# A helical minibinder against a phosphatase-like domain

The surface covered by the binder comprised one target helix, the loop leading into it, and a neighboring loop that ran into another helix. It offered a largely nonpolar center bordered by charged side chains. The target was a beta-lactamase hydrolase-like protein phosphatase-like domain-containing protein from Rhodospirillales, possibly represented by just one domain. All structures and binding outcomes here were computed, and none came from an assay.

Target sequence: MTERIKVTDRYTIEKTPPTEDRVGHLSREGYRSLVNLRTHGEQNEVLSPGEEGKVADAHGLAYLNIPVSPQDINHDTADRFHDEVSRLPGPVAIHCASGRRAGLFTFIHVGRQLDMDGHEAATHAESHGYEFASPGAREFLRSAVDNHERDPEP

Starting binder, 92 residues: NFEELLERVKERGSLRAIVELLFMAEKRYLRNGGKSSEEEEREFERLMDLLERNYPRYFEKIIEFLVAIADMPPEEAEEAMEELLENFDFPE

The two are predicted to dock like this:
């Protein structure tokens, strides 16, 4: 049984941190990049972010660690995720501890790329079975998409 | 009560009133086992829209706070909300 959300052909959320074997499996499935949103020293590390990067490199995966504390989810991080992840070779697998952070930022990123408004992006996430941690998290996604798409005028 | 306060806030509402309503909605959500009705979601969205339109400089700070407390045990989250209302320097 796989615990993942395939958001688009390019982006997949993995709901658990990968083991060394799982990283190899992702490579064999055709993934080209692995994104890890965990911070260093989180509880029950299977691989530290540094160790995971070495394993990913050994399997030919581009690797990106954007540490995101669950206690400090902010719009600047959504912007960094959007910019950095857009440059990775796809398909891209994204994970954190449980998929909550990974899903939040991935659906913001995809909503921005597909030129959705924030309401569309939130509904899009729900249609894929993503469960927001709270109404505030849903609104965080909405605002992160709307404010990025809110192109100023003069 | 929530509905009375919401009616007064819809015209212009103070920042404090909007934040109080958002926190009442969040408390209801937490006490209801992490569930919201479609109407409750629309009410929350209306409040966030009012906050964003009328107090854009506070909007991101408040929403980031709401996201952070969602990862807390409910009792701790409610205490954090009370502490913010007590200590936050709300503009007049």
């Amino acid at each position: 049984m796989t615990e993942r959300i395939k958001v688009t052909d390019r982006y997949t959320i993995e709901k658990t941190p990968p083991t060394e074997d799982r990283v190899g499996h992702l490579s064999r499935e055709g993934y080209r990049s692995l994104v890890n949103l965990r911070t260093h020293g989180e509880q029950n590390e299977v691989l530290s972010p540094g160790e995971e990067g070495k394993v990913a490199d050994a399997h030919g995966l581009a690797y990106l660690n954007i540490p995101v504390s669950p206690q400090d989810i902010n719009h600047d991080t959504a912007d960094r995720f959007h910019d950095e992840v857009s440059r990775l070779p796809g398909p891209v697998a994204i994970h954190c501890a449980s998929g909550r952070r990974a899903g939040l930022f991935t659906f913001i990123h995809v909503g921005r790329q597909l030129d959705m408004d924030g309401h569309e992006a939130a509904t899009h996430a729900e249609s894929h079975g993503y469960e927001f941690a709270s109404p505030g998290a849903r609104e965080f996604l909405r605002s992160a998409v709307d404010n990025h798409e809110r192109d100023p005028e003069p | 009560n929530f509905e009375e306060l919401l009616e007064r806030v819809k015209e212009r509402g103070s920042l404090r009133a909007i934040v109080e309503l958002l926190f009442m909605a969040e408390k209801r959500y937490l006490r209801n086992g992490g569930k919201s009705s479609e109407e409750e979601e629309r009410e929350f969205e209306r409040l966030m829209d009012l906050l964003e339109r009328n107090y854009p400089r506070y909007f991101e700070k408040i929403i980031e706070f709401l996201v952070a407390i969602a990862d807390m045990p409910p009792e701790e989250a409610e205490e954090a909300m009370e502490e913010l209302l007590e200590n936050f320097d709300f503009p007049e």

The binder's fourth helix lay across this surface, with Ile63 and Val67 against the target's Phe140, while its second and third helices met the target around Pro135. Each mutant was compared with the parent, meaning the best design up to that point. All mutations were in the binder.

## Lysine in place of Glu45, phenylalanine in place of Ile63, serine in place of Asp71

This combination was strongly disfavored by the calculation. Ile63 had rested against the target's Glu139 and Phe140, Asp71 had formed a salt bridge with Arg100, and Glu45 had grazed Arg138 and Glu139. The mutant could not be placed reliably on the target. Crowding by the new ring, loss of the salt bridge and charge reversal near Arg138 were all plausible causes.

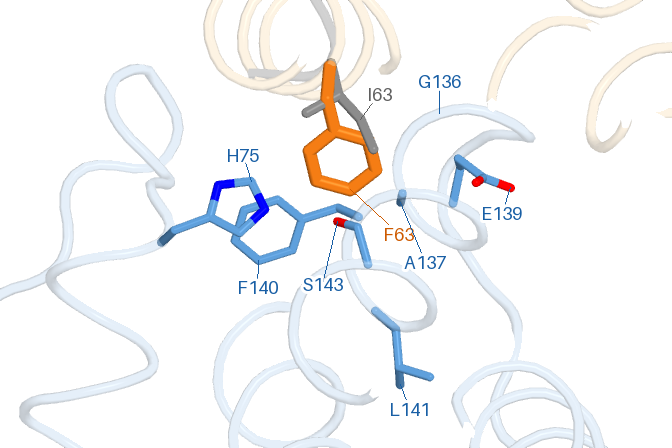
Phenylalanine in place of Ile63, overlaid on the parent's pose near target Glu139 and Phe140, with the old side chain gray, the new one orange and target residues blue. The close-ups each come from a single predicted structure, whose polar contacts are dashed; the description keeps to bonds found in a majority of the models.

## Alanine in place of Val67

Alanine here was expected to reduce affinity. Val67, on the fourth helix, had sat against the target's Ile73, Ala137 and Phe140, and the mutant had no trustworthy binding pose. A lone methyl group probably left this hydrophobic patch underfilled.

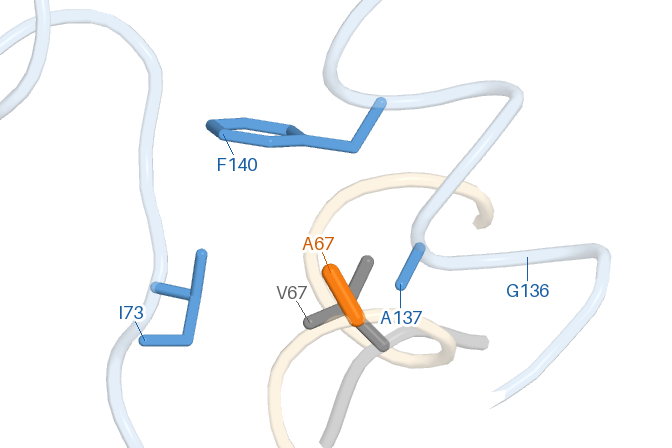
Alanine in place of Val67, beside target Ile73, Ala137 and Phe140.

## Tyrosine in place of Glu64

The calculation strongly favored this mutant, which became the parent. Glu64 had lain against the target's Asn74 and His75, hydrogen bonding to the histidine's backbone and side chain. Tyrosine preserved those interactions and also reached Phe140, while the binder's Glu60 gained a hydrogen bond to His75. The ring seemed to suit a spot where polar groups adjoined an aromatic surface.

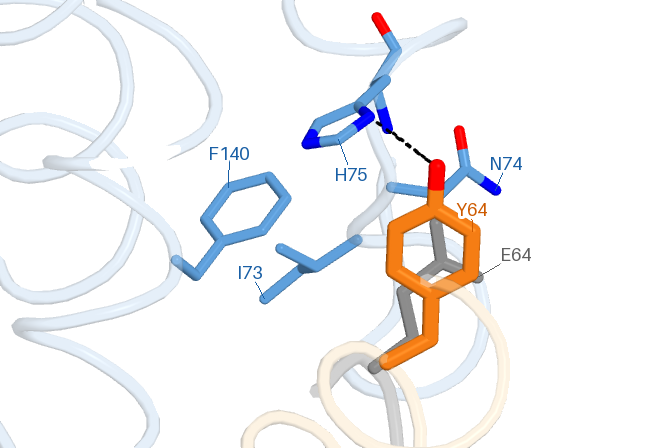
Tyrosine in place of Glu64, with target Asn74, His75 and Phe140.

## Asparagine in place of Glu26

This mutation was expected to reduce affinity. Glu26, on the second helix, had only brushed the target's Ser134, Pro135 and Gly136, and asparagine fell short of the glycine. Such faint contacts explained little, though the lost charge may have mattered: Pro135 began a helix, and helix N-termini tend to attract carboxylates.

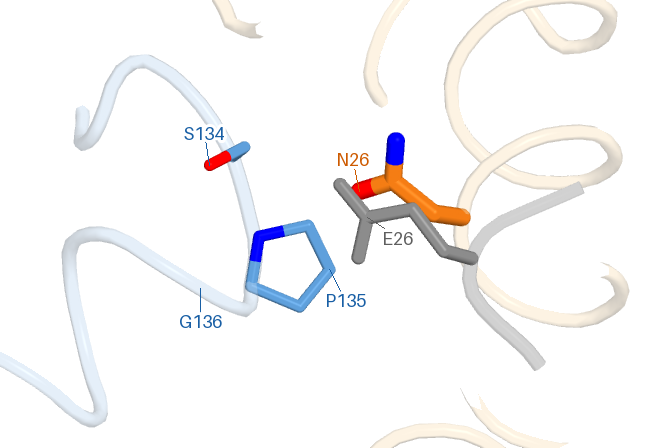
Asparagine in place of Glu26, near target Ser134, Pro135 and Gly136.

## Alanine in place of Leu22, phenylalanine in place of Tyr29, lysine in place of Glu86

Together these were expected to enhance affinity greatly, and all were carried forward. Positions 22 and 86 had no lasting contact with the target before or after. Tyr29 had by now been lying against the target's Ser134 and Pro135, and phenylalanine added Ala133.

Elsewhere, the binder's Glu26 settled onto Pro135 and hydrogen bonded to the Gly136 backbone, and Val67 gained firm contact with Ala137. Glu60 lost its bond to His75, and Ile63 left Glu139. Removing the hydroxyl may have let the second helix seat better, but no mutation could be credited alone.

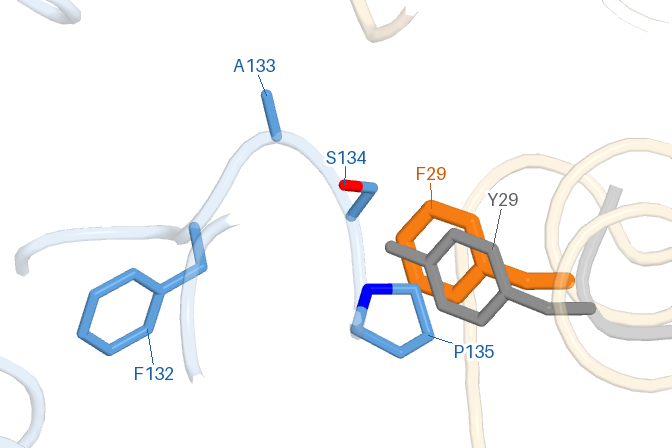
Phenylalanine in place of Tyr29, alongside target Ala133, Ser134 and Pro135.

## Alanine in place of Leu6

Predicted affinity was essentially unchanged, and the parent was kept. Neither side chain engaged the target from this first-helix position, so the interface had little to gain or lose.

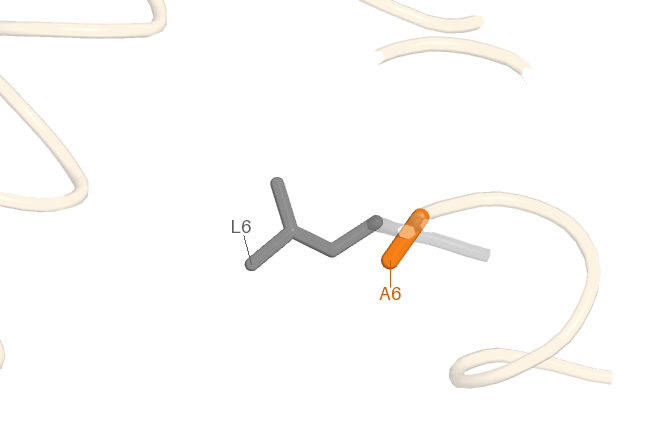
Alanine in place of Leu6, with no target residue near enough to be drawn.

## Asparagine in place of Glu26, leucine in place of Ala70, glutamate in place of Asp71

The calculation heavily disfavored this mutant. Asn26 stayed on the target's Pro135 but lacked the hydrogen bond to Gly136. Leu70 kept alanine's contact with Ala133 and made a backbone hydrogen bond to Arg100, whereas Glu71 only skimmed Pro70 and Arg100, losing aspartate's salt bridge. Keeping the charge at 71 had not preserved the pairing in this company.

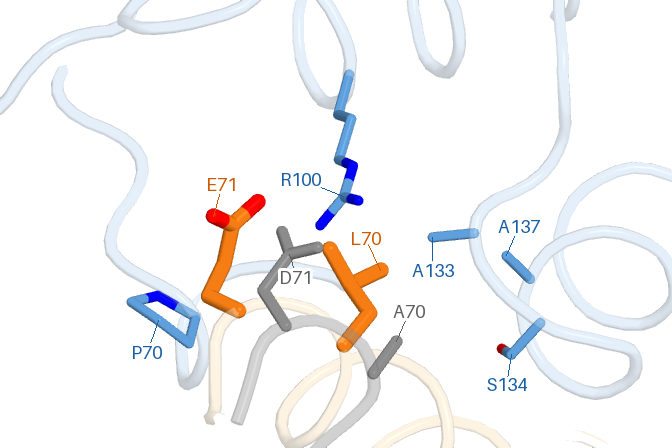
Leucine in place of Ala70 and glutamate in place of Asp71, near target Pro70, Arg100 and Ala133.

## Histidine in place of Glu26, leucine in place of Ala70

This pair was expected to reduce affinity sharply. Histidine gave up glutamate's hold on the target's Pro135 and Gly136 and merely grazed Ser134. Leucine met Ala133, just as alanine had, so its bulk brought no new partner. Any cost of its own could not be separated from that of histidine.

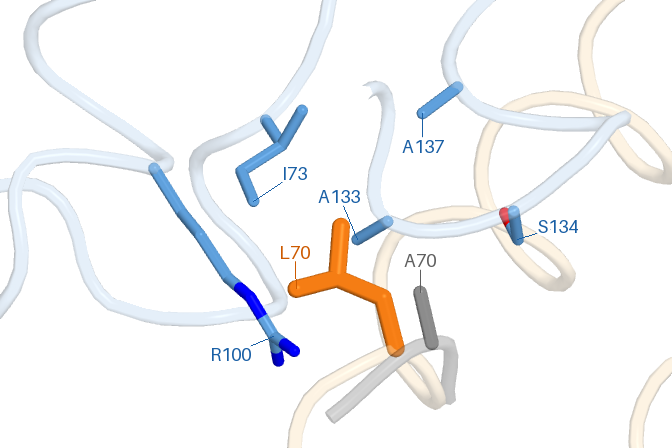
Leucine in place of Ala70, near target Ile73, Ala133 and Ala137.

## Asparagine in place of Glu26

Made alone in the current parent, this mutation was disfavored by the calculation. Glutamate's packing on the target's Pro135 and hydrogen bond to Gly136 gave way to glancing contacts from Ser134 to Gly136. A neutral amide was apparently a poorer partner than a carboxylate for the start of that helix.

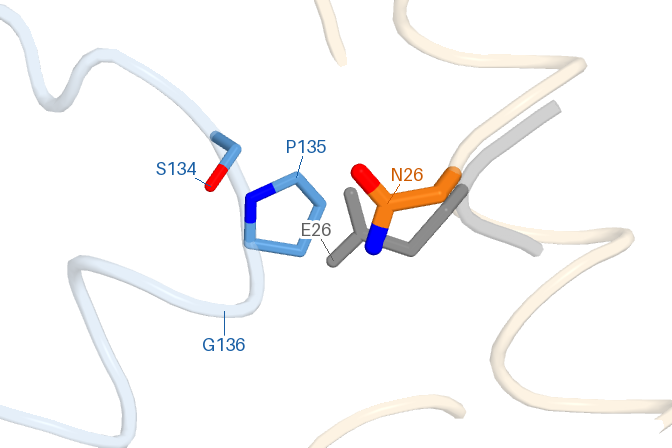
Asparagine in place of Glu26, facing target Ser134, Pro135 and Gly136.

## Phenylalanine in place of Glu26, lysine in place of Ile63, leucine in place of Tyr64

A large reduction in affinity was expected for this mutant. No dependable pose emerged, leaving only the chemistry to reason from. Phenylalanine could not reproduce the side-chain hydrogen bond to the target's Gly136, lysine put a charge where isoleucine had met Phe140, and leucine lacked the hydroxyl tyrosine had offered His75.

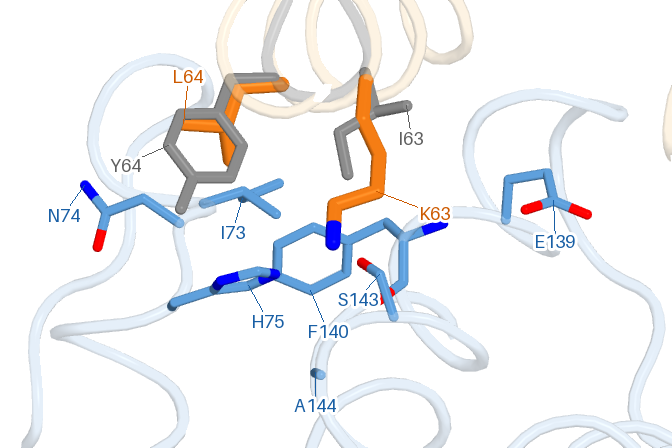
Leucine in place of Tyr64 and lysine in place of Ile63, overlaid on the parent's pose near target His75 and Phe140.

## Arginine in place of Glu26, tryptophan in place of Glu45, serine in place of Ala68

These mutations were strongly disfavored by the calculation, and the binder's placement became uncertain. In the parent, Glu26 had bonded to the target's Gly136, Ala68 had touched Pro70, and Glu45, on the third helix, had formed a salt bridge with Arg138 despite the nearby Glu139. Losing both carboxylates may have loosened the grip on that target helix.

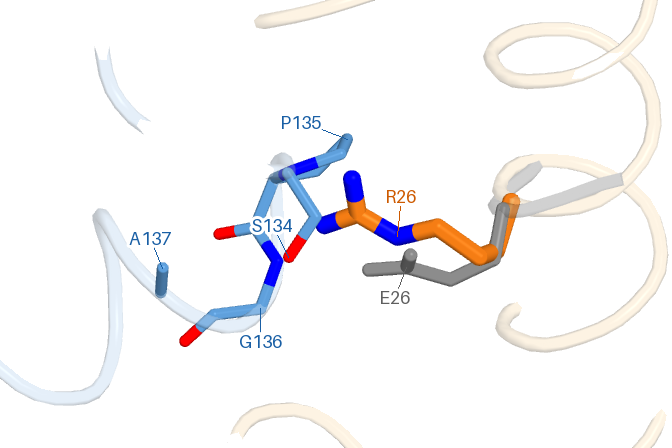
Arginine in place of Glu26, overlaid on the parent's pose beside target Pro135 and Gly136.

## Asparagine in place of Glu26, tyrosine in place of Glu45, isoleucine in place of Tyr64

Affinity was expected to fall steeply with this set. Asn26 lost steady contact with the target, and Tyr45 traded the Arg138 salt bridge for packing on Pro135 and Glu139. Ile64 lay against Ile73 and Asn74 but abandoned His75 and Phe140. The binder's Glu60 picked up the His75 backbone, yet Phe29 and Ala70 left Ala133, and Leu66 left Gly136. The new contacts apparently could not offset such widespread losses.

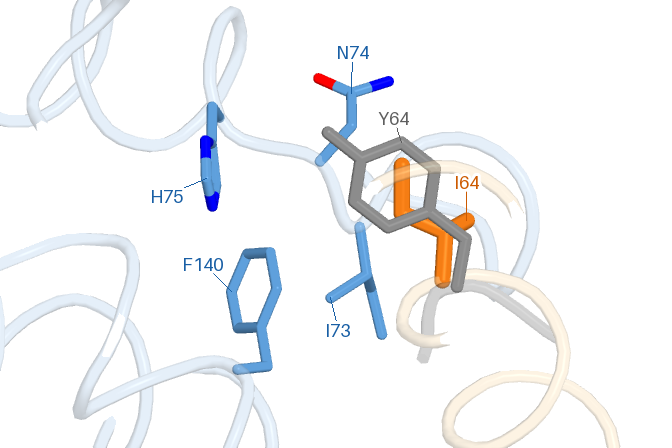
Isoleucine in place of Tyr64, near target Ile73, Asn74, His75 and Phe140.

## Arginine in place of Phe44, aspartate in place of Glu52, arginine in place of Ala70

The calculation disfavored this combination by a wide margin. Phe44 had covered the target's Pro135, Gly136 and Glu139, Glu52 had paired with Arg142, and Ala70 had fitted against Ala133. The mutant yielded no credible pose. Long, charged arginines probably suited those close-packed sites poorly, though neither was tested alone.

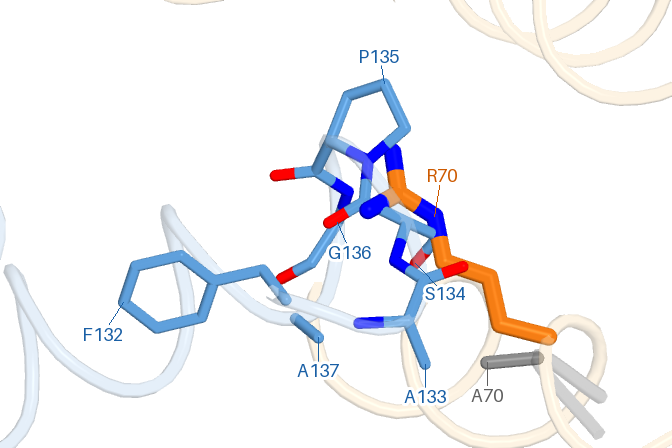
Arginine in place of Ala70, overlaid on the parent's pose near target Ala133 and Ala137.

## Arginine in place of Glu26, isoleucine in place of Phe29, tyrosine in place of Ser36

This mutant was expected to reduce affinity substantially. Arg26 lost the bond to the target's Gly136 and just brushed Ser134. Ile29 scarcely reached Pro135, whereas the flat ring had spanned Ala133 to Pro135. Tyr36, in a binder loop, turned serine's faint contact with Pro135 into proper packing, but Leu66 and Ala70 came away from Gly136 and Ala133. Coverage of the target loop seemed to suffer overall.

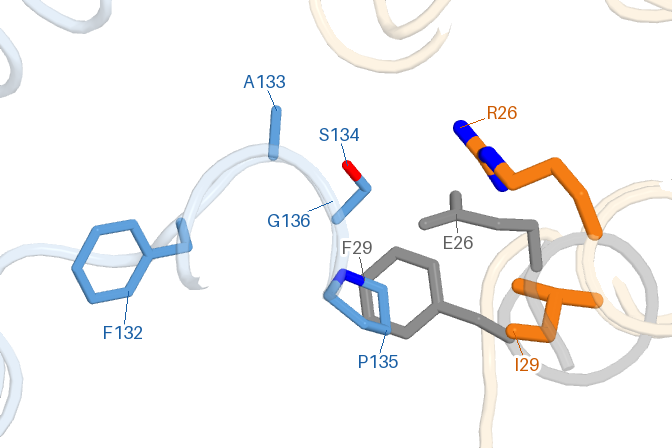
Isoleucine in place of Phe29 and arginine in place of Glu26, along target Ala133 to Gly136.

## Tyrosine in place of Phe44

The calculation had no real preference here, so phenylalanine stayed. Tyrosine still covered the target's Pro135 and Gly136, although it lost Glu139. The ring appeared to do the work, with the hydroxyl simply tolerated.

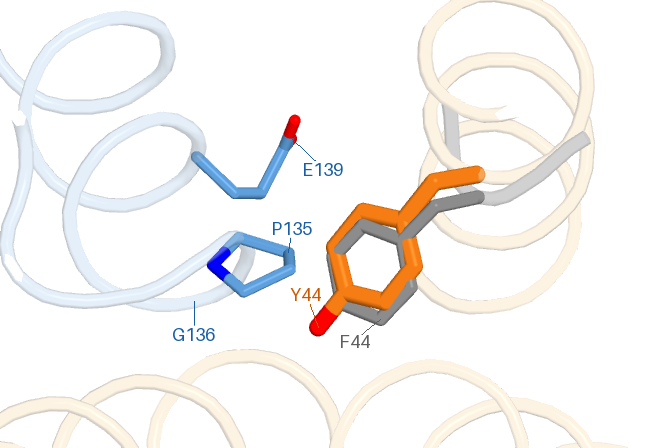
Tyrosine in place of Phe44, beside target Pro135, Gly136 and Glu139.

## Aspartate in place of Glu26, aspartate in place of Glu52

Affinity was expected to stay about the same, and the parent was retained. The shorter Asp26 lost the bond to the target's Gly136 and only skimmed Ser134 and Pro135, Asp52 no longer reached Arg142, and Val67 slipped off Ala137. However, the binder's Glu41 gained a salt bridge with Arg138, and Glu45 a hydrogen bond to His119. These gains may have compensated, or charge at 26 may have mattered more than the bond itself.

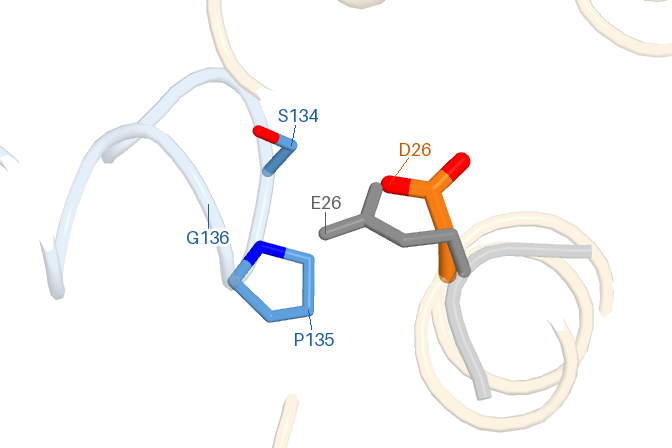
Aspartate in place of Glu26, near target Ser134, Pro135 and Gly136.

## Isoleucine in place of Glu20, asparagine in place of Glu60

This pair was expected to enhance affinity and was adopted. Position 20 stayed clear of the target, and Asn60 touched the target's His75 more lightly than glutamate had. The binder's Ile63 regained Glu139 and Asp71 came against Pro70, while Val67 lost Ala137. These small shifts did not clearly explain the gain.

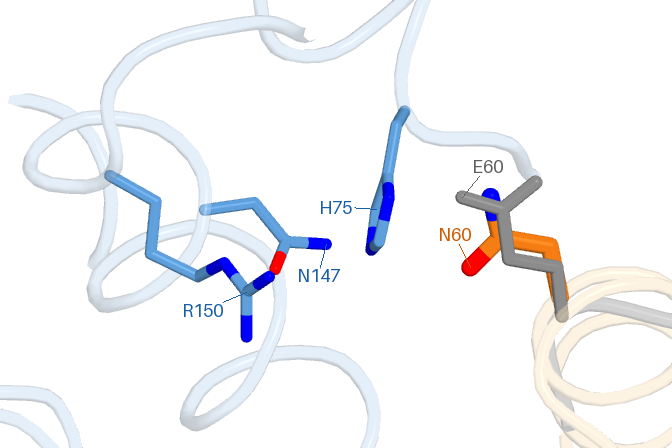
Asparagine in place of Glu60, near target His75, Asn147 and Arg150.

## The resulting design

That last mutant was the best overall, strongly favored over the start by the calculation and confidently placed on the target. It carried Ile20, Ala22, Phe29, Asn60, Tyr64 and Lys86.

Final sequence: NFEELLERVKERGSLRAIVILAFMAEKRFLRNGGKSSEEEEREFERLMDLLERNYPRYFNKIIYFLVAIADMPPEEAEEAMEELLKNFDFPE

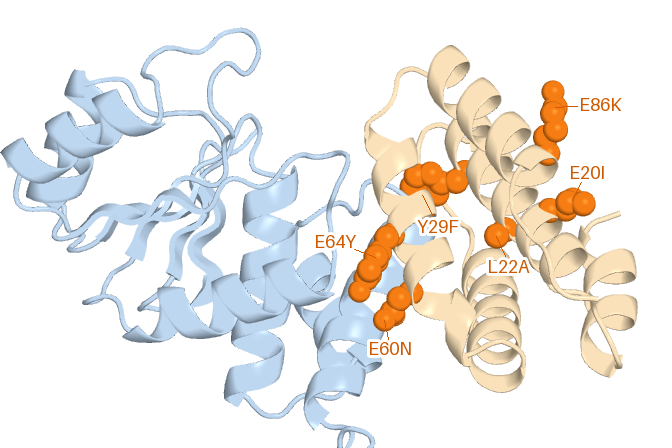
The whole final complex, with the target pale blue, the binder pale orange and side chains differing from the start as orange spheres.

## What this target wanted from a binder

The predictions favored a hydrophobic center, with binder Ile63 and Val67 on the target's Phe140 and the valine also meeting Ile73. Beside them, Tyr64 combined aromatic packing with hydrogen bonds to His75, and was the only gain traced to a single mutation. Around the target's Pro135, the favored designs had aromatic rings at binder positions 29 and 44.

At the edges, the predictions favored an acidic residue at binder position 26, facing the start of the target helix at Gly136. Binder Glu45 and Glu52 paired with the target's Arg138 and Arg142, although the latter bridge was lost without net cost in one mutant.

The clearest things to avoid, by these predictions, were shrinking Val67 to alanine and removing the negative charge at 26. Bulky residues at 70, aliphatic ones at 29 or 64, and replacements for Glu45, Ile63 or Asp71 appeared only in disfavored combinations, so their individual costs remained uncertain.